Designing a minibinder against Actinomyces ribonuclease P protein

The target is the protein component of ribonuclease P from Actinomyces.

Target sequence: MLSAPHRMLRSEDFAAAVKGGVRSGNRALVVHLNADDDGDNSPALVGVVVPKKQVARATHRNRIKRRLRALLAARVDLLPAGSRLVVRGLAGADGASSQQLARQLDRALARVGVAVPQSVSGQLAPGGESV

Starting binder sequence: RRRRRRYEYYYRLFFAYFNAFRRGGDAESYERDMRALARDFMRRARSREAEELAEIFLAIAEELIERRR

Folding the sequences together gives this model.
Amino acid sequence: MLSAPHRMLRSEDFAAAVKGGVRSGNRALVVHLNADDDGDNSPALVGVVVPKKQVARATHRNRIKRRLRALLAARVDLLPAGSRLVVRGLAGADGASSQQLARQLDRALARVGVAVPQSVSGQLAPGGESV
Amino acid sequence: RRRRRRYEYYYRLFFAYFNAFRRGGDAESYERDMRALARDFMRRARSREAEELAEIFLAIAEELIERRR
């Protein structure tokens, strides 16, 4: 999953990803990226949430979060140092395969300025697992 | 750093409610109070940014409640 230095834990970091950041959304997810910390070389922070209003069943929310965290762990090195990324899973993510989520995530990342190369776009988990 | 003074009040309340829950507060009360706070924030701020922040904070609370179980 996401390594400890990249885990977003503090509510202020979640807020910082949204306030003043850039946003890209589709039916499966919304990406919030804030990369405006000039000179900050700390690890990028990544957070994932799936609102109960979007996906009512807890087992479904947990599956979506697990899949999104695995996809993001495979992509985290593409994020600018010092950046904060929050991904919100939506109703359209429920029932989607990891491959479908990967395509939607990569599209959203590209729109906020994080290009995902083809060598990475097939990775569904860290450590080289591919479809 | 990019904080606006008008959101700081709600940020402090979200944090205060989280700390009360962490100290052993009731999960049902925490969920109810967080939903009310999120609604109030969205109503008063009247922006897409506030709606999304409220949704994120509520989703974090929902996850914390589930993990305690």
């Amino acid at each position: 999953m996401l390594s400890a230095p990249h885990r977003m834990l503090r509510s202020e970091d979640f807020a910082a990803a949204v306030k003043g950041g850039v946003r890209s959304g589709n039916r499966a997810l919304v990406v919030h990226l804030n990369a405006d910390d000039d000179g900050d070389n700390s690890p990028a922070l990544v957070g994932v949430v799936v609102p109960k209003k979007q996906v009512a069943r807890a087992t479904h929310r947990n599956r979506i979060k697990r899949r999104l965290r695995a996809l993001l762990a495979a992509r985290v090195d593409l994020l600018p140092a010092g950046s904060r990324l929050v991904v919100r899973g939506l109703a359209g993510a429920d029932g989607a395969s990891s491959q479908q989520l990967a395509r939607q995530l990569d599209r959203a990342l590209a729109r906020v300025g994080v290009a995902v190369p083809q060598s990475v776009s097939g990775q569904l988990a860290p450590g080289g697992e591919s479809v | 750093r990019r904080r606006r003074r008008r959101y700081e009040y709600y940020y402090r309340l979200f944090f205060a409610y989280f700390n009360a829950f962490r100290r052993g507060g009731d999960a049902e009360s925490y969920e109810r109070d967080m939903r009310a706070l999120a609604r109030d924030f969205m109503r008063r701020a009247r922006s897409r940014e506030a709606e999304e922040l409220a949704e994120i904070f509520l989703a974090i609370a929902e996850e914390l409640i589930e993990r305690r179980r």

None of these binders has been made or tested, so every structure and binding outcome here is a computed prediction.

Candidate 1. Might the I56L variant be expected to bind more poorly than the starting design, our incumbent? Result: Yes, far poorer binding is expected. Ile56, on the binder's third helix, rests against target Phe14, Val49 and Arg88, whereas the leucine variant has no reliable bound position. Both side chains are hydrophobic and equal in size, which suggests that the site depends on isoleucine's particular branching.

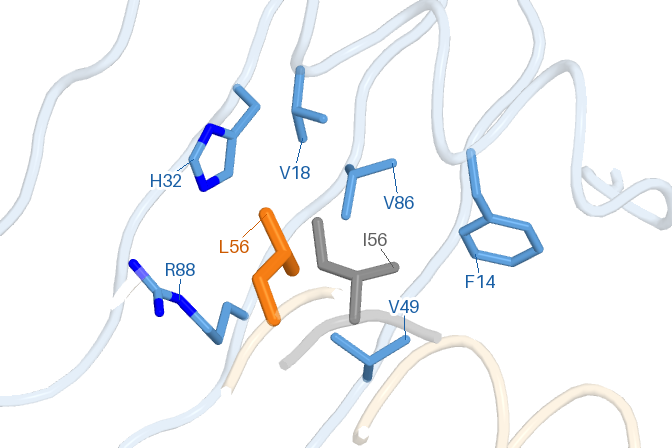
I56L, with the old side chain in gray, the new one in orange, and target residues including Phe14, Val49 and Arg88 in blue. These views use one predicted model apiece and draw its polar contacts as dashes; only those that persist from model to model count as bonds in the text.

Candidate 2. Claim: the variant with R4D, E55H and E62Q is a better predicted binder than the incumbent. Agree or disagree? Result: Disagree; it should bind far worse. Binder Arg4 only grazes target Lys19, but Glu55 meets target Pro51 and forms a salt bridge with Arg88, while binder Glu62 lies against target Lys52 and hydrogen-bonds to its backbone. The variant cannot be placed with confidence. Removing acids from a basic interface is a plausible cause, though no substitution is isolated.

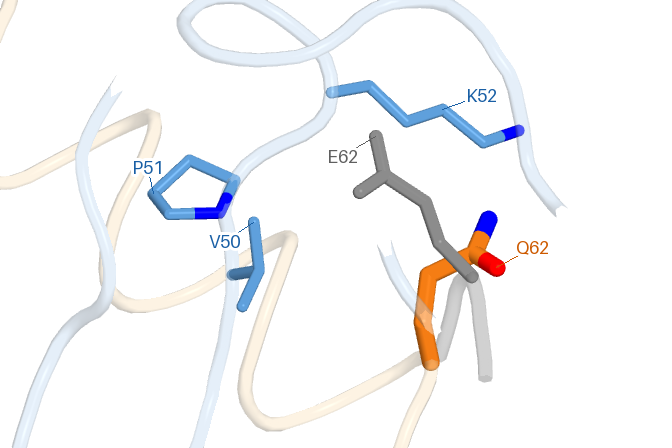
E62Q beside target Val50, Pro51 and Lys52.

Candidate 3. Would R3F leave the design binding any differently from the incumbent? Result: No, essentially no difference is predicted. Neither arginine nor phenylalanine keeps in touch with the target from this spot early in the binder's first helix. The starting design stays.

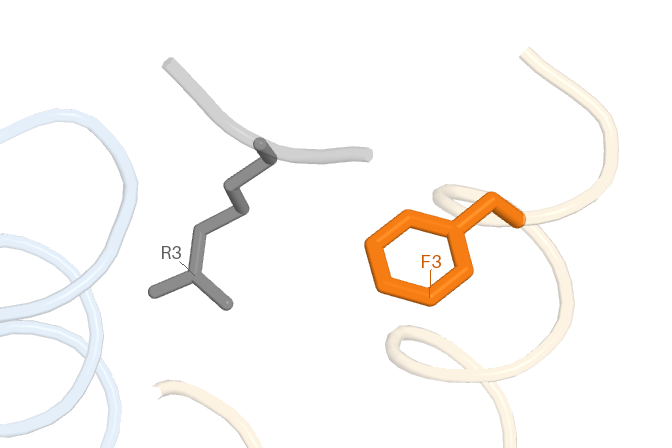
R3F, with the old binder laid onto the new pose and no target residue close enough to draw.

Candidate 4. Is predicted binding preserved, improved, or reduced following E8D, F18A and E62D? Result: Improved, and all three enter the incumbent. On the first helix, Asp8 forms a salt bridge with target Lys19 that Glu8 lacked, while position 18 stays out of contact. Binder Asp62 still rests on target Lys52 but loses the backbone hydrogen bond, and binder Glu63 stops packing against target Lys65 while keeping their salt bridge. The new charge pair may help, but the credit cannot be divided.

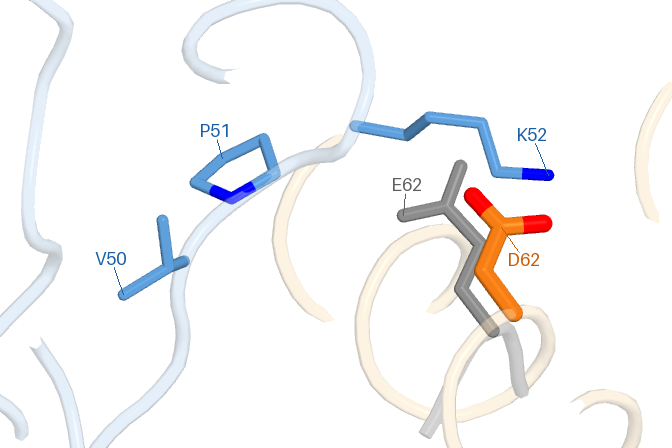
E62D beside target Val50, Pro51 and Lys52.

Candidate 5. Might L53I, E55K and E63Q together be expected to weaken binding? Result: Yes, much weaker binding is expected. In the incumbent's third helix, Leu53 covers target Ala15 and Val18, while Glu55 and Glu63 pair with target Arg88 and Lys65, respectively. No convincing complex emerges for the variant. Reversing one charge and neutralizing another probably suits this basic surface badly, and reshaping position 53 may add to the cost.

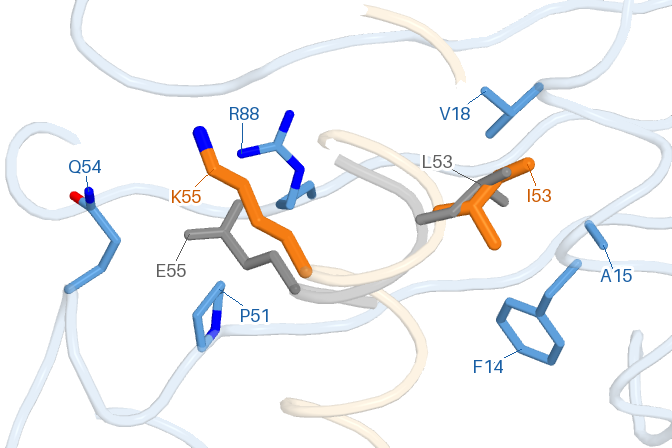
L53I and E55K among target Ala15, Val18, Pro51 and Arg88.

Candidate 6. Claim: E63K makes a better predicted binder than the incumbent. Agree or disagree? Result: Disagree; modelled binding is far worse. Binder Glu63 forms a salt bridge with target Lys65. Lysine gives that up and brings its positive charge near target Arg69, so attraction appears to turn into repulsion.

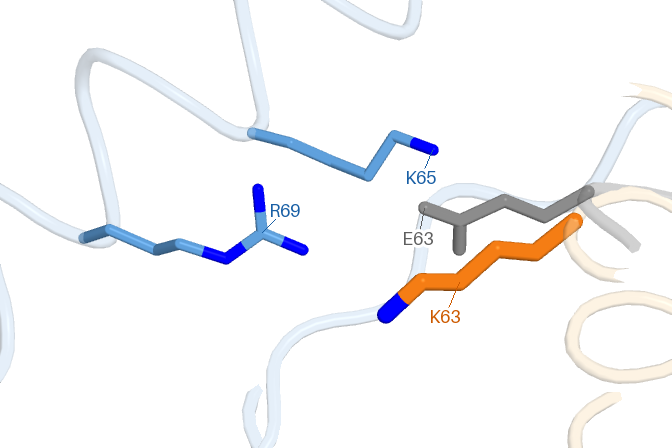
E63K beside target Lys65 and Arg69.

Candidate 7. Would R48E, E49R and F57V change how well the design binds? Result: Yes, it is predicted to bind far more weakly. On the third helix, Arg48 sits near the like-charged target Arg23, Glu49 brushes target Val18, Lys19 and Gly20, and Phe57 lies against target Ser11 and Ala15. An acid at 48 looks complementary, yet the variant's placement is uncertain. Lost aromatic packing or a new positive charge near target Lys19 could be responsible.

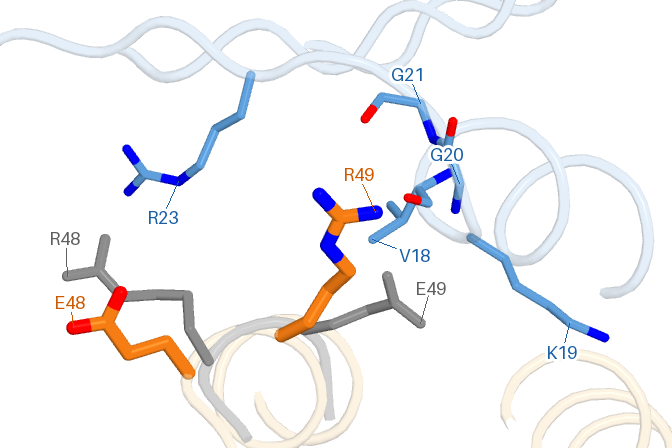
E49R and R48E, with the variant laid onto the earlier design's pose, near target Val18, Lys19 and Arg23.

Candidate 8. Is predicted binding preserved, improved, or reduced when R3F is made in the current incumbent? Result: Reduced. Position 3 again makes no lasting contact, but the binder shifts. Its Phe15 gains packing on target Ala15, and its Glu55 a hydrogen bond to target Gln54, while its Glu52 loses packing on target Arg23 and His32. Binder Arg48 leaves target Arg23 as binder Arg22 approaches target Arg10. These contacts do not explain how a remote substitution causes the change.

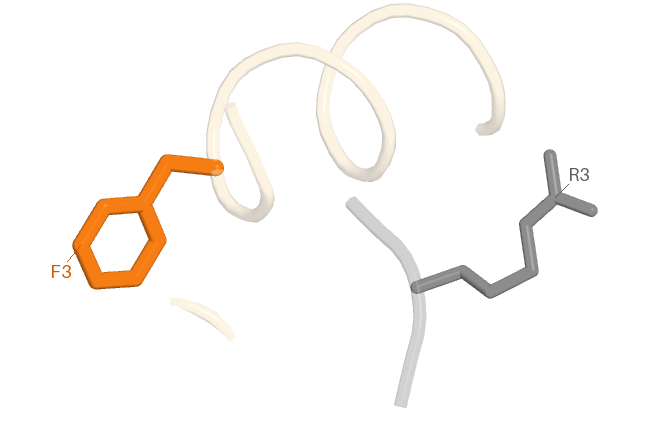
R3F, with the old binder superimposed on the new pose and no target residue within drawing range.

Candidate 9. Might the variant with E52H, I60Y and E66D be expected to bind more poorly? Result: Yes, the predicted loss is large. Binder Glu52 touches target His32 and forms salt bridges with Arg23 and Arg88. Further along the third helix, Ile60 meets target Phe14 and Glu66 pairs with target Arg61. The variant yields no trustworthy arrangement, so the lost charge, the added bulk and the shorter reach all remain possible causes.

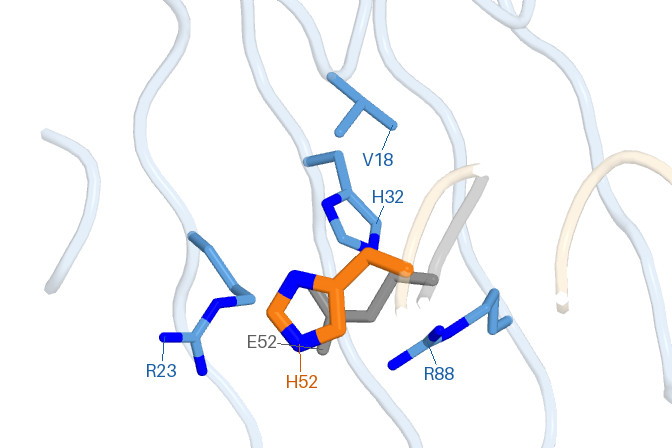
E52H among target Val18, Arg23, His32 and Arg88.

Candidate 10. Claim: E52D, E55D and E63L together improve predicted binding. Agree or disagree? Result: Disagree; the variant should bind worse. Asp52 keeps the glutamate's partners, and Asp55 retains target Arg88 while trading packing on Pro51 for a salt bridge with Lys53. Leu63, however, only skims target Lys65 and cannot pair with its charge. Binder Ile56 and Phe57 also lose target Val49 and Ser11, respectively. The missing acid at 63 is a reasonable suspect, given candidate 6.

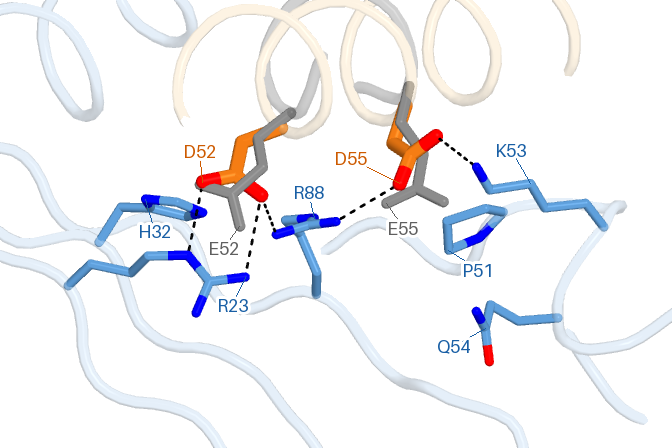
E52D and E55D with target Arg23, His32, Lys53 and Arg88.

Candidate 11. Would R48W leave the design binding any differently from the incumbent? Result: Yes, weaker binding is predicted. Tryptophan removes the binder's positive charge beside target Arg23 and packs against that residue instead. Both changes look favorable, so the contacts do not account for the outcome.

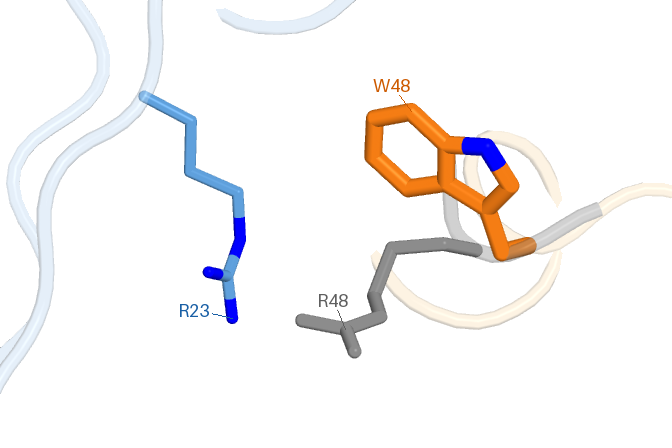
R48W beside target Arg23.

Candidate 12. Is predicted binding preserved, improved, or reduced following F15Y? Result: Preserved, and the incumbent stays. Phe15, on the first helix, lies against target Ser11 and Glu12. Tyrosine instead leans on target Arg10 and makes a backbone hydrogen bond to Ser11, while binder Glu52 loses its packing on target His32. The gains and losses seem to cancel.

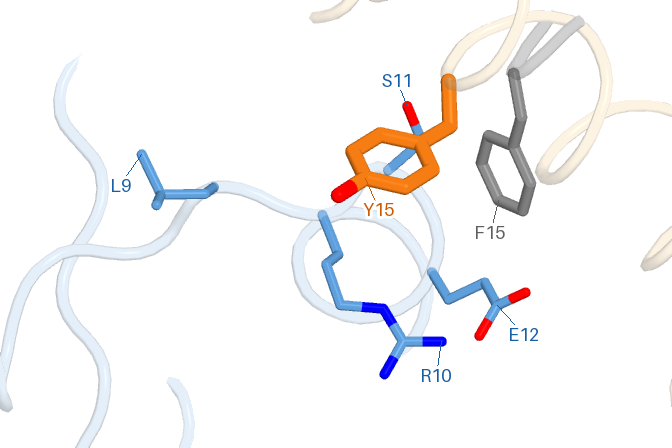
F15Y near target Leu9, Arg10, Ser11 and Glu12.

Candidate 13. Might the F41L variant be expected to bind more poorly? Result: No; it is predicted to bind far better, and it becomes the incumbent. Neither side chain at this second-helix position holds a target contact, but the pose changes. Binder Phe14 settles against target Ser11, binder Phe15 gains target Ala15, and binder Arg22 nears target Arg10. Meanwhile, binder Glu52 loses packing on target Arg23 and His32, and binder Leu53 leaves target Ala15. The smaller leucine may alter how the helices fit together. Several of the same contact changes accompany the loss in candidate 8, however, so they alone do not explain the gain.

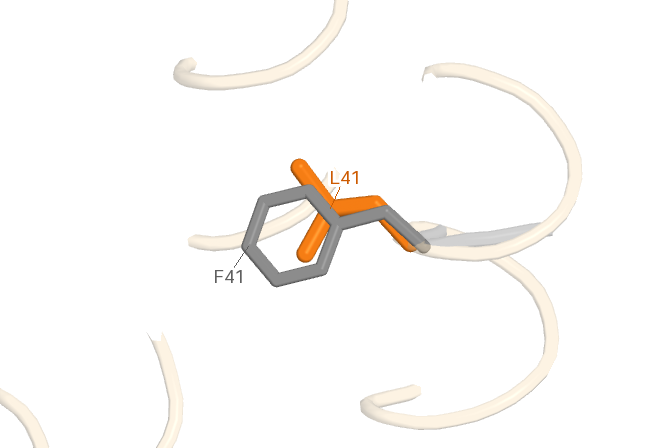
F41L, with the old binder laid onto the new pose and no target residue near enough to show.

Candidate 14. Claim: the variant with R22E, I60K and E63D is a better predicted binder than the incumbent. Agree or disagree? Result: Disagree; computed binding is far worse. Glu22 removes the like charge near target Arg10 but finds no partner. Lys60 keeps target Phe14, adds Ser11 and hydrogen-bonds to the Leu9 backbone. Binder Asp63 retains target Lys65 but loses Arg69 and Val49. The binder moves, regaining packing through Glu52 and Leu53 while shedding contacts from Asp8, Phe14 and Phe15. A charge in a hydrophobic site and a shortened acid may both hurt.

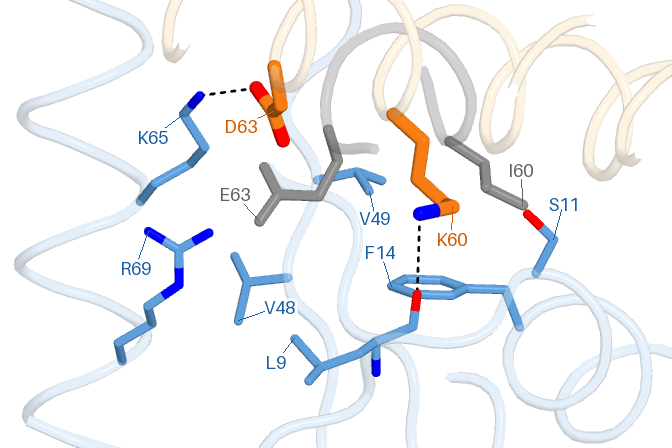
E63D and I60K among target Leu9, Phe14, Val49, Lys65 and Arg69.

Candidate 15. Would R22G, M42L and L58Y make any difference to binding? Result: Yes, it is expected to be much weaker. Gly22 removes the charge near target Arg10, and positions 42 and 58 have no stable target contact before or after. Binder Phe14 gains target Ala15, while binder Phe15 loses target Ser11. These modest changes explain little. Glycine may loosen the first helix, or the other substitutions may disturb the binder's internal packing.

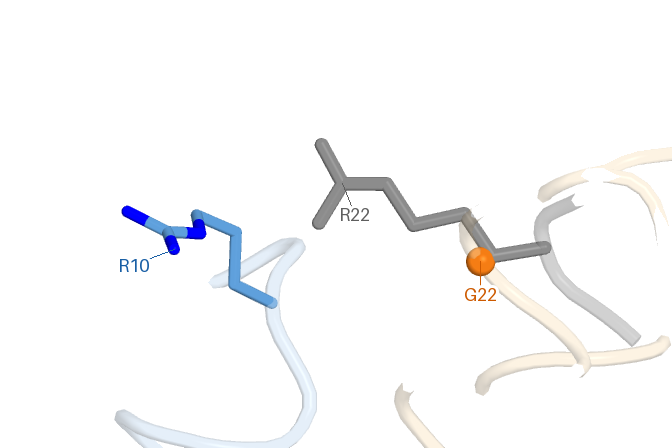
R22G beside target Arg10.

Candidate 16. Is predicted binding preserved, improved, or reduced following Y11D, I60F and R67M? Result: Greatly reduced. In the incumbent, Tyr11 lies across target Ala15 and Lys19, Ile60 meets target Phe14, and Arg67 rests on target Leu9 near the like-charged Arg69. The variant has no dependable bound structure. Aspartate probably cannot replace the tyrosine's broad surface, and phenylalanine may crowd position 60, but neither effect is isolated.

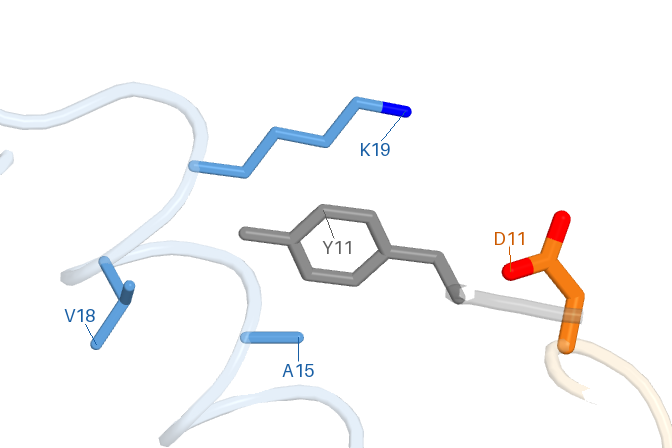
Y11D, with the variant laid onto the earlier design's pose, near target Ala15, Val18 and Lys19.

Candidate 17. Might R1Q be expected to weaken binding? Result: No; predicted binding is similar, and the incumbent is kept. Position 1 lies in a loop at the binder's tip, where neither arginine nor glutamine steadily engages the target.

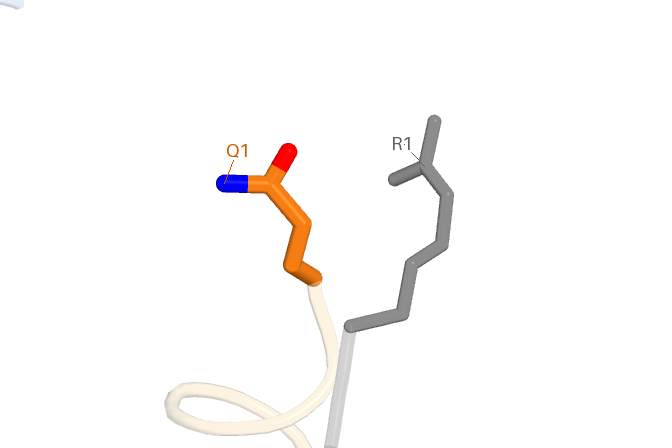
R1Q, with no target residue close enough to draw.

Candidate 18. Claim: with Leu41 now in place, R3F improves predicted binding. Agree or disagree? Result: Disagree; the two designs are predicted to be about equal, so Arg3 stays. Once more, neither side chain has a persistent partner on the target.

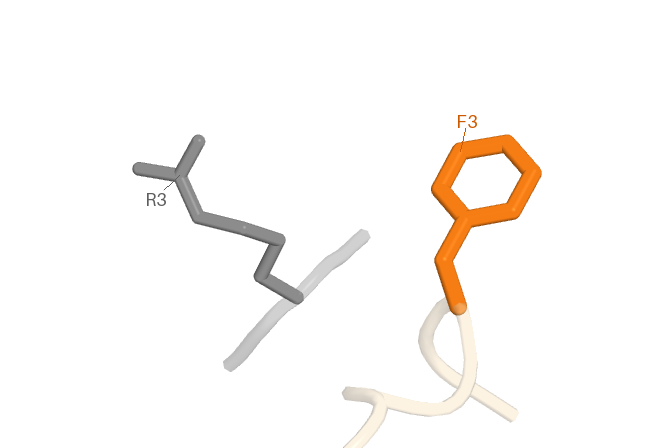
R3F, with the old binder overlaid on the new pose and no target residue near enough to appear.

Candidate 19. Would Y11I leave the design binding any differently from the incumbent? Result: Yes, far weaker binding is predicted. Isoleucine keeps target Ala15 but touches Glu12 in place of Lys19. As the binder shifts, its Tyr7 picks up target Lys19, its Phe15 trades target Ala15 for Arg10, and its Glu55 loses the hydrogen bond to target Gln54. Binder Arg22 leaves target Arg10, but binder Arg35 approaches the like-charged target Lys52. The tyrosine's long, flat side chain may be what seats the first helix.

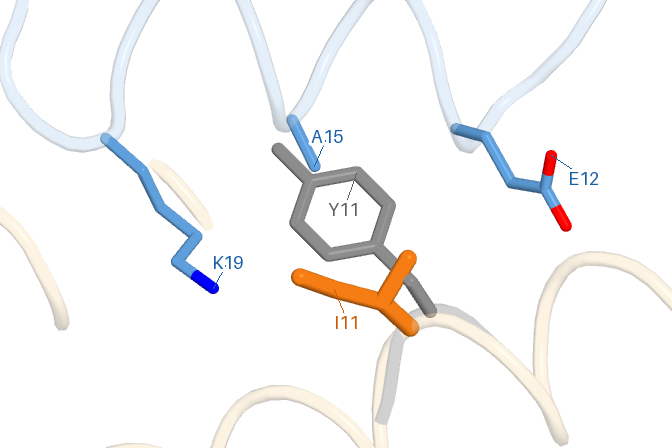
Y11I, with the old binder laid onto the new pose, near target Glu12, Ala15 and Lys19.

The best design overall is candidate 13, which carries E8D, F18A, F41L and E62D. It is predicted to bind far better than the starting design, and its interface is modelled with confidence.

Final binder sequence: RRRRRRYDYYYRLFFAYANAFRRGGDAESYERDMRALARDLMRRARSREAEELAEIFLAIADELIERRR

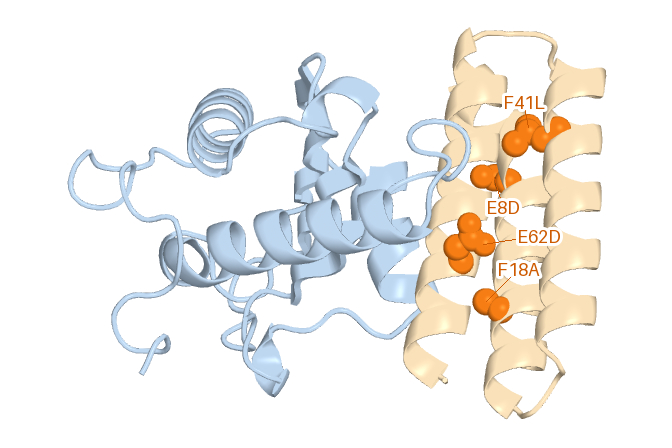
The whole final complex, with the target in pale blue, the binder in pale orange, and side chains that differ from the start as orange spheres.

For this target, the predictions favor acidic side chains arranged around a closely fitted hydrophobic patch. On the binder's third helix, Glu52 pairs with target Arg23 and Arg88, Asp62 with target Lys52, Glu63 with target Lys65 and Arg69, and Glu66 with target Lys65, while Glu55 hydrogen-bonds to target Gln54. From the other helices, Asp8 and Glu31 reach target Lys19 and Lys52, respectively. The case for glutamate is strongest at 63, where every variant with a replacement fares worse, although only lysine is tried alone.

The favored packing comes from binder Ile56 against target Val18 and Arg88, a small Ala59 against target Val49 and Pro51, and Ile60 against target Phe14. The first helix adds aromatic Tyr11, Phe14 and Phe15 along the target helix from Ser11 to Lys19, with tyrosine tolerated at 15 in an earlier incumbent. Away from the interface, leucine is strongly preferred to phenylalanine at binder position 41.

The predictions argue against leucine at 56, isoleucine at 11, lysine at 63 and tryptophan at 48, and, less directly, against stripping acids from the third helix or putting a charged or aromatic residue at 60. Relieving a like-charge contact brings no dependable gain, and the substitutions tried at positions 1 and 3 offer no predicted benefit.